Q: A lone tyrosine is the only aromatic residue in this mostly helical site on a DUF2203 domain-containing protein from Verrucomicrobiota.

The target sequence is: MMPNRFSKHYTLAEARAMMPQVREWLERMNQMRHEYAEVSRRVDNMMDAQSDVGGSSVNHSIKLLSDIQGVLGEFKKHEIQVKDADRGLVDFPSRRGSREVFLCWEQSEDDIAHWHELDAGYDCREPL

The starting minibinder, 64 residues long, is: PKLSDLSPEMQRAILQVVALIEDGDFKQDVIDTFVTSLGSTGKAKRDAWKRLNELIREHPGLIE

How do the two meet, and how are mutations judged?

A: All structures and outcomes here come from a model that predicts the complex and rates its interface, and none is confirmed by experiment. The binder's first two helices lie against the target helix bearing I62, L65 and S66. Its third helix reaches target D44 and M47, and its C-terminal loop runs past target R33, a turn from that tyrosine, Y36. Each round mutates the running best and is compared with it.

Q: What does S37K do in the binder's second helix?

A: It is predicted to bind worse, so the starting design stays. Serine only grazes target V58 and I62. A long, charged lysine may suit those hydrophobic neighbors poorly, but the variant cannot be placed reliably enough to tell.

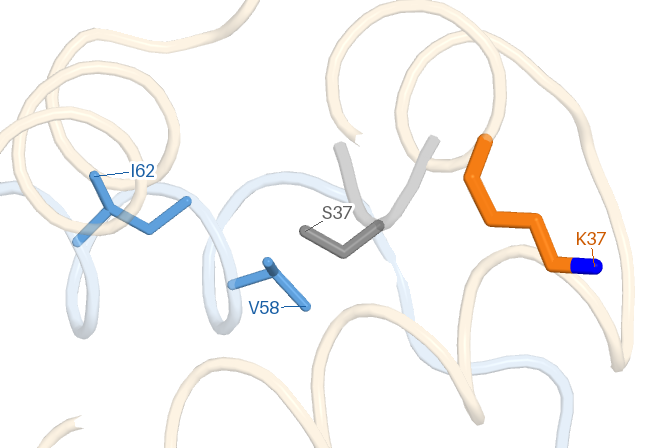
S37K near target V58 and I62, with the variant laid onto the earlier pose, the old side chain gray, the new one orange and target residues blue. In every panel, a dashed line is a polar contact in that particular model; the description keeps to bonds found in a majority of the models.

Q: And E64M, at the binder's C-terminus?

A: This is a far better predicted binder and becomes the running best. Glutamate makes only glancing contact with target R33 and L72. Methionine settles against target L72 and V82, and a backbone hydrogen bond forms with R33. A flexible nonpolar side chain probably covers this greasy patch more readily than a carboxylate, which is costly to take out of water.

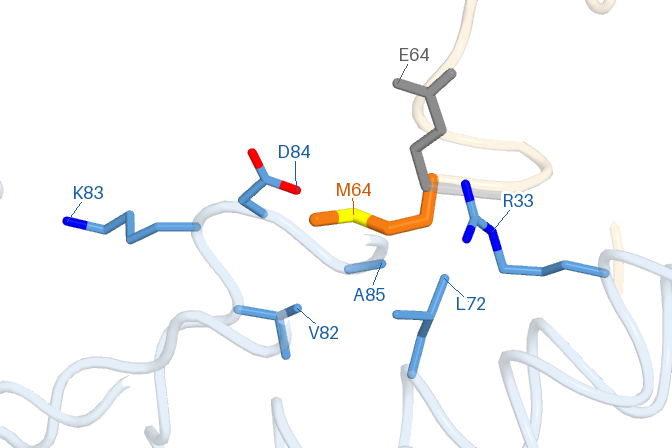
E64M with target R33, L72, V82 and A85.

Q: How does V17N fare in the first helix?

A: It is expected to reduce affinity greatly, and valine stays. Valine rests against target L65 and S66. Asparagine keeps those contacts and adds hydrogen bonding to the target backbone at I62 and S66, which apparently does not repay burying a polar amide.

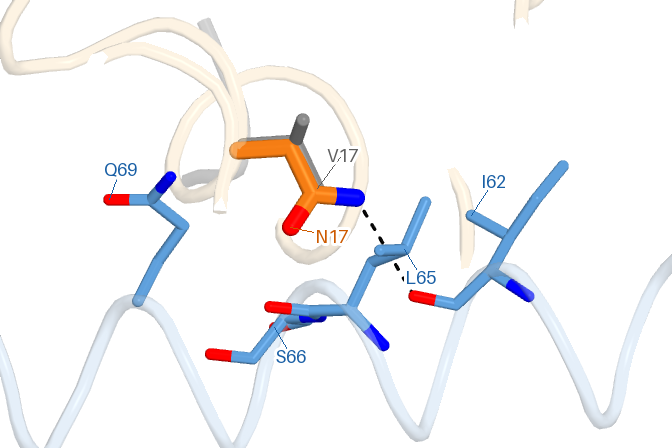
V17N with target I62, L65, S66 and Q69.

Q: What about K45Y in the third helix?

A: The variant is a far poorer predicted binder and is dropped. Lysine lies along target M47, whereas the tyrosine variant has no dependable modelled position. A rigid ring may not fit where a flexible chain does, though there are no new contacts to check that against.

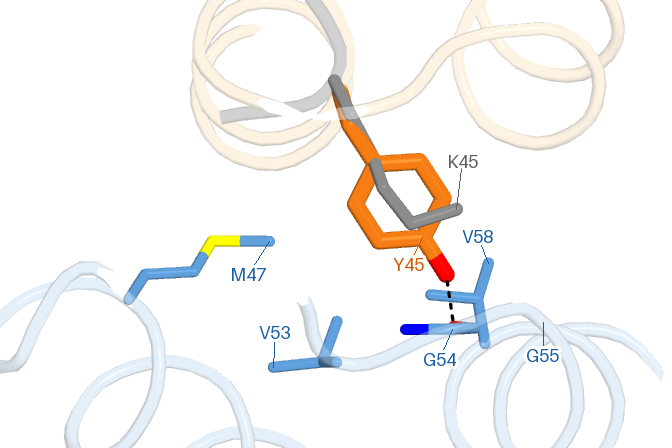
K45Y with target M47, V53, G55 and V58.

Q: Back in the first helix, what comes of V17Q?

A: It is predicted to bind far worse, so valine remains. Its contacts with target L65 and S66 give way to an uncertain placement of the binder. Together with the asparagine result, this suggests that a larger, polar side chain is unwelcome here.

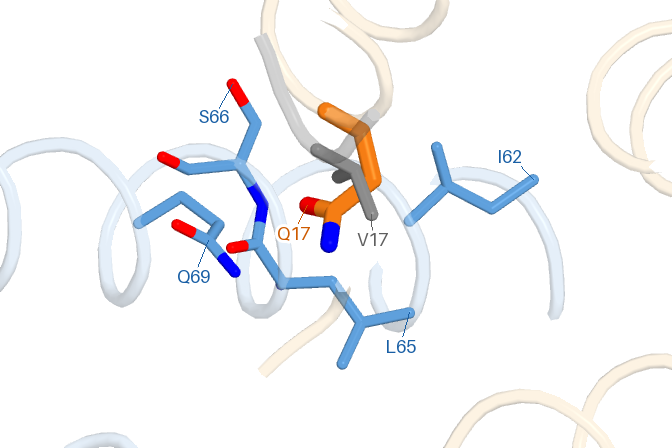
V17Q with target I62, L65, S66 and Q69.

Q: And Q16R, next door?

A: Predicted binding is about the same, and glutamine is kept. Glutamine hydrogen bonds to both the side chain and backbone of target S66. Arginine retains the backbone bond and leans against that serine, which may be an even trade.

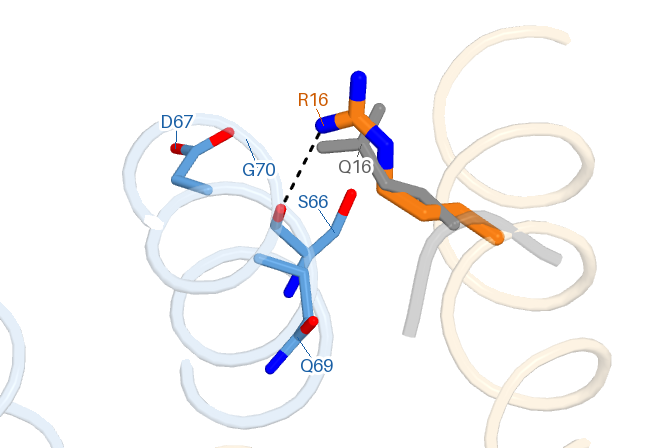
Q16R with target S66, D67, Q69 and G70.

Q: What happens with F34L in the second helix?

A: It is expected to enhance affinity greatly and joins E64M in the running best. Phenylalanine contacts target I62 and L65, while leucine contacts only I62. Elsewhere, binder A13 gains a backbone hydrogen bond to target S66, and binder Q16 closes against target S66 and G70, although binder M10 and L38 lose contacts. The smaller side chain may let the first helix seat more favorably.

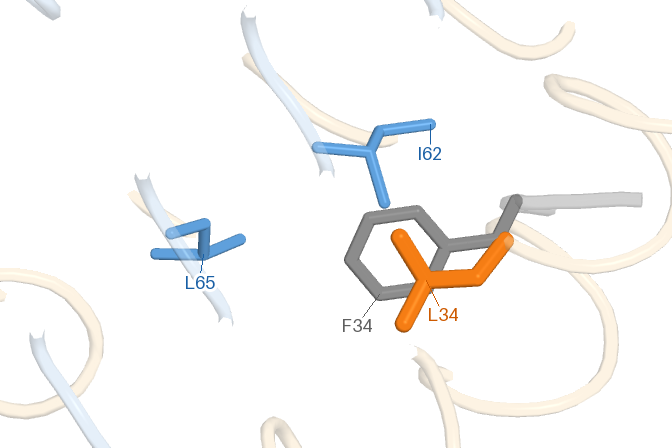
F34L with target I62 and L65.

Q: How about I56R in the third helix?

A: That is expected to hurt, so it is set aside. Isoleucine just brushes target Y36 and L65, and arginine presses more fully against both. However, binder L20 loses target L72 and G73. Placing a charge against a largely nonpolar surface may cost more than the added contact returns.

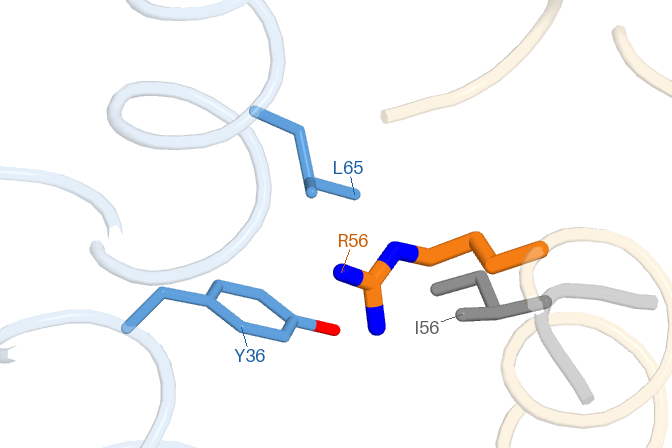
I56R with target Y36 and L65.

Q: A turn earlier in that helix, what does L52S do?

A: It leaves predicted affinity essentially unchanged and is not adopted. Leucine skims target I62 and L65, while serine has no consistent partner. Binder E9 gains a salt bridge to target K63, so small gains and losses may cancel.

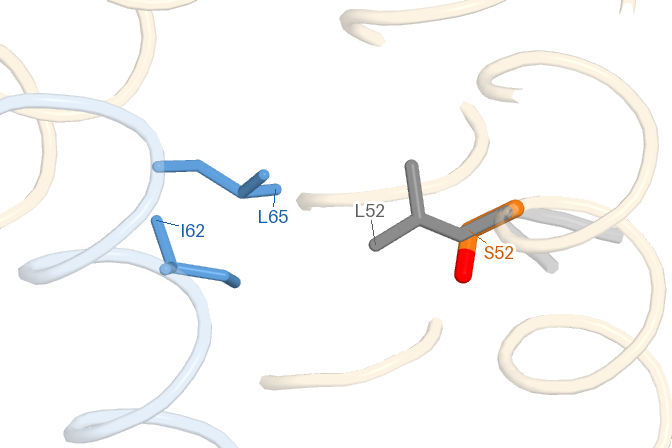
L52S with target I62 and L65.

Q: What is the result of V17H?

A: It gives a far poorer predicted binder, and valine stays. Histidine preserves valine's contacts with target L65 and S66 and also reaches Q69. Farther off, binder N53 switches its hydrogen bond from target D44 to Y36, and binder M64 loses target V82. The bulky polar ring seems to shift the wider interface.

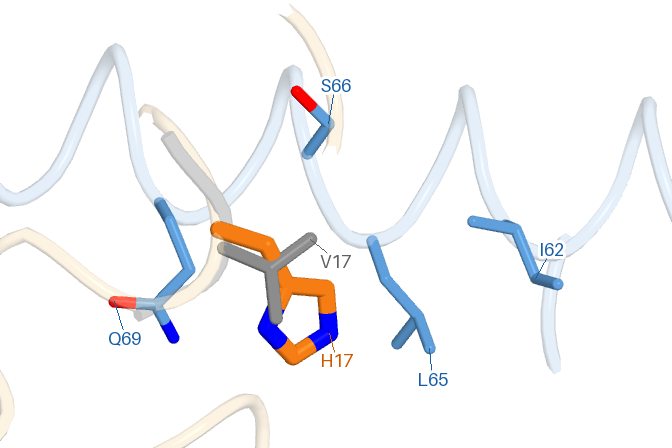
V17H with target I62, L65, S66 and Q69.

Q: And Q16I?

A: The two designs are predicted to bind about equally, so the running best stands. Isoleucine stays against target S66 but gives up glutamine's hydrogen bonds there and its contact with target G70. Those bonds appear dispensable, or are offset as binder M10, L38 and K45 pick up contacts.

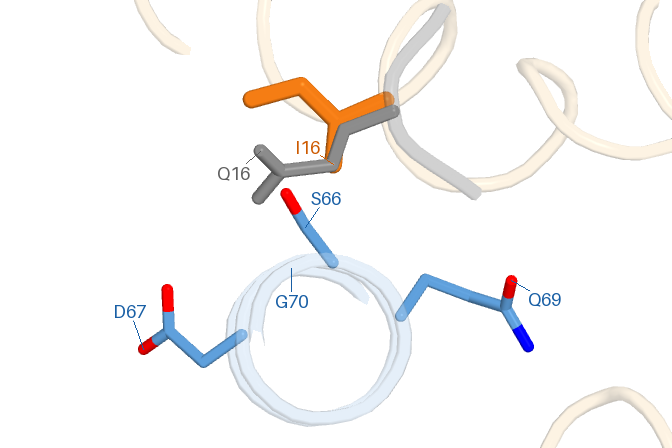
Q16I with target S66, D67, Q69 and G70.

Q: What about G42N, in the loop before the third helix?

A: No real change in affinity is expected, and glycine is retained. Glycine lightly meets target D52, and asparagine is similarly marginal against D52 and V53. Binder K45 gains a salt bridge to target D52 but leaves G55 and V58, with no evident net benefit.

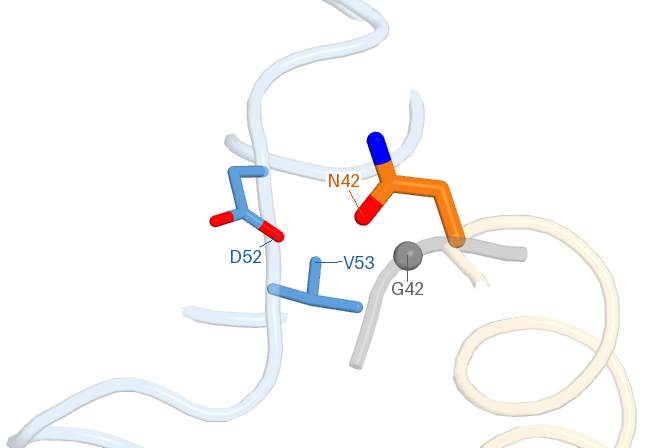
G42N with target D52 and V53.

Q: How does L38A fare in the second helix?

A: It is predicted to bind better and is carried forward with E64M/F34L. Leucine sits against target N59 and I62, whereas alanine only grazes them and V58. Binder M10 now takes up contact with target N59 and I62, and binder K45 regains target M47. Trimming the side chain plausibly makes room for the binder's M10.

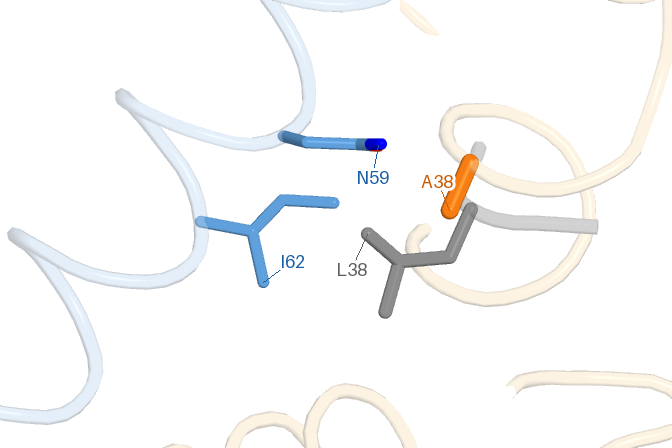
L38A with target N59 and I62.

Q: On that background, what does V17R do?

A: It is expected to hurt badly and is discarded. Like valine, arginine contacts target L65 and S66, and it also reaches and hydrogen bonds to Q69. Yet binder Q16 loses its snug contact with target S66 and G70, and binder L20 loses target L72. The long, charged side chain may wedge its neighbors away.

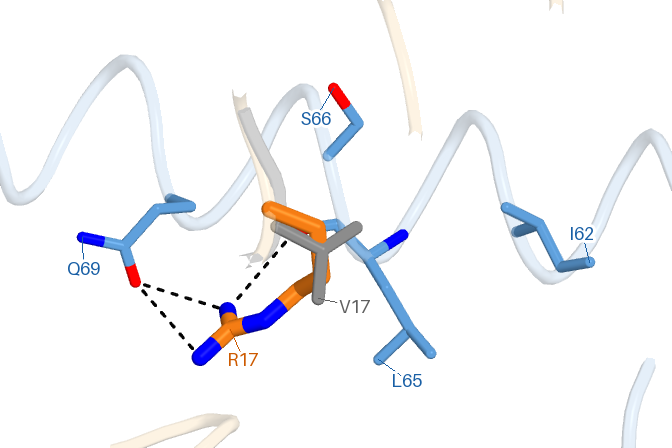
V17R with target I62, L65, S66 and Q69.

Q: And Q28E, early in the second helix?

A: Predicted binding holds about level, and the mutation is not kept. Neither glutamine nor glutamate has a lasting contact with the target, so the added charge presumably has little to act on.

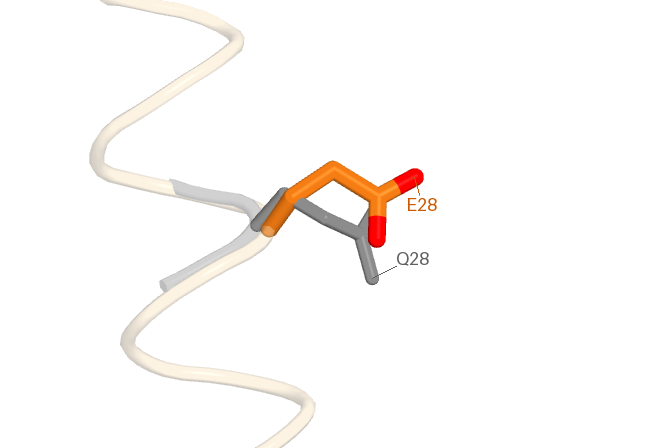
Q28E, with no target residue close enough to be drawn.

Q: What comes of L62Y in the binder's C-terminal loop?

A: It is expected to reduce affinity, so leucine stays. Leucine's backbone hydrogen bond to target Q69 is lost, and tyrosine keeps only faint contact there. Binder M64 gains contacts with target R33, Y36 and L65, while binder N53 loses its bond to target D44. The ring may pull the tail into a less favorable arrangement.

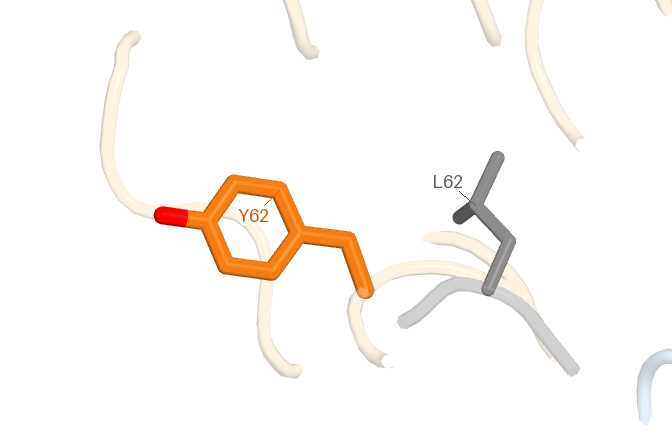
L62Y, with the old binder laid onto the new pose and no target residue close enough to be drawn.

Q: What does L34F do, restoring the starting residue?

A: It makes a poorer predicted binder, and leucine is retained. Both side chains meet target I62, but with phenylalanine, binder Q16 loses target G70 and binder L20 loses target L72 and G73. This supports the idea that bulk here affects how the first helix and its following loop sit.

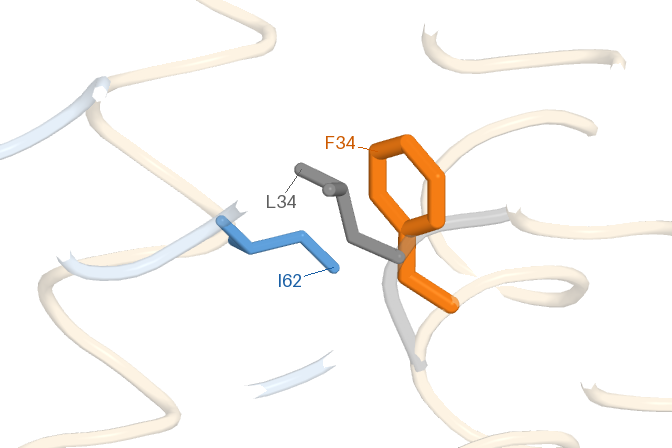
L34F with target I62, the old binder laid onto the new pose.

Q: And W49V in the third helix?

A: It is predicted to bind about as well, and the running best keeps tryptophan. Tryptophan spans target S40, V43, M47, V58 and S61 and hydrogen bonds to D44. Valine retains only M47 and V58. Binder K50 gains target M47 and binder K45 gains target V53, but the contacts do not really explain why so much can be lost at so little cost.

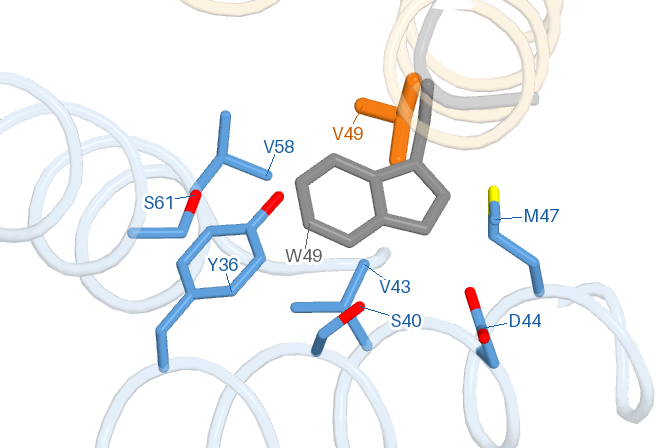
W49V with target S40, V43, D44, M47, V58 and S61.

Q: Which design ranks highest overall?

A: The one carrying F34L/L38A/E64M, a far better predicted binder than the start, with a confidently modelled interface.

Its sequence is: PKLSDLSPEMQRAILQVVALIEDGDFKQDVIDTLVTSAGSTGKAKRDAWKRLNELIREHPGLIM

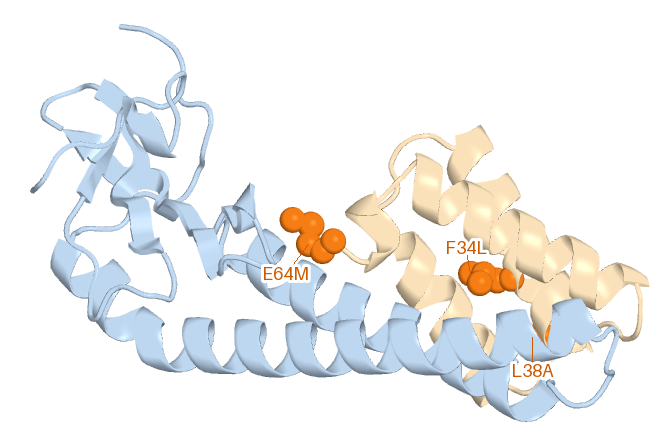
The whole final complex, with the target pale blue, the binder pale orange and the side chains of F34L/L38A/E64M as orange spheres.

Q: So what does this target want from a binder?

A: The predictions favor nonpolar side chains sized to their place. At binder position 17, compact valine against target L65 and S66 is strongly preferred to asparagine, glutamine, histidine or arginine, although these cannot separate the effect of size from that of polarity. At binder position 64, they favor methionine over glutamate, reaching the hydrophobic patch of target M29, L72, V82 and A85. Beside target I62 they favor less bulk, with leucine at binder position 34 and alanine at 38.

The favored design also holds its tail through backbone hydrogen bonds to target R33 and Q69. Binder positions 16, 28, 42, 49 and 52 tolerate the replacements tried, even though W49 looks like an anchor. The predictions argue against lysine at binder position 37, arginine at 56 and tyrosine at 45 or 62. Above all, they favor a side chain that lets its neighbors sit well over one that merely adds contacts or hydrogen bonds of its own.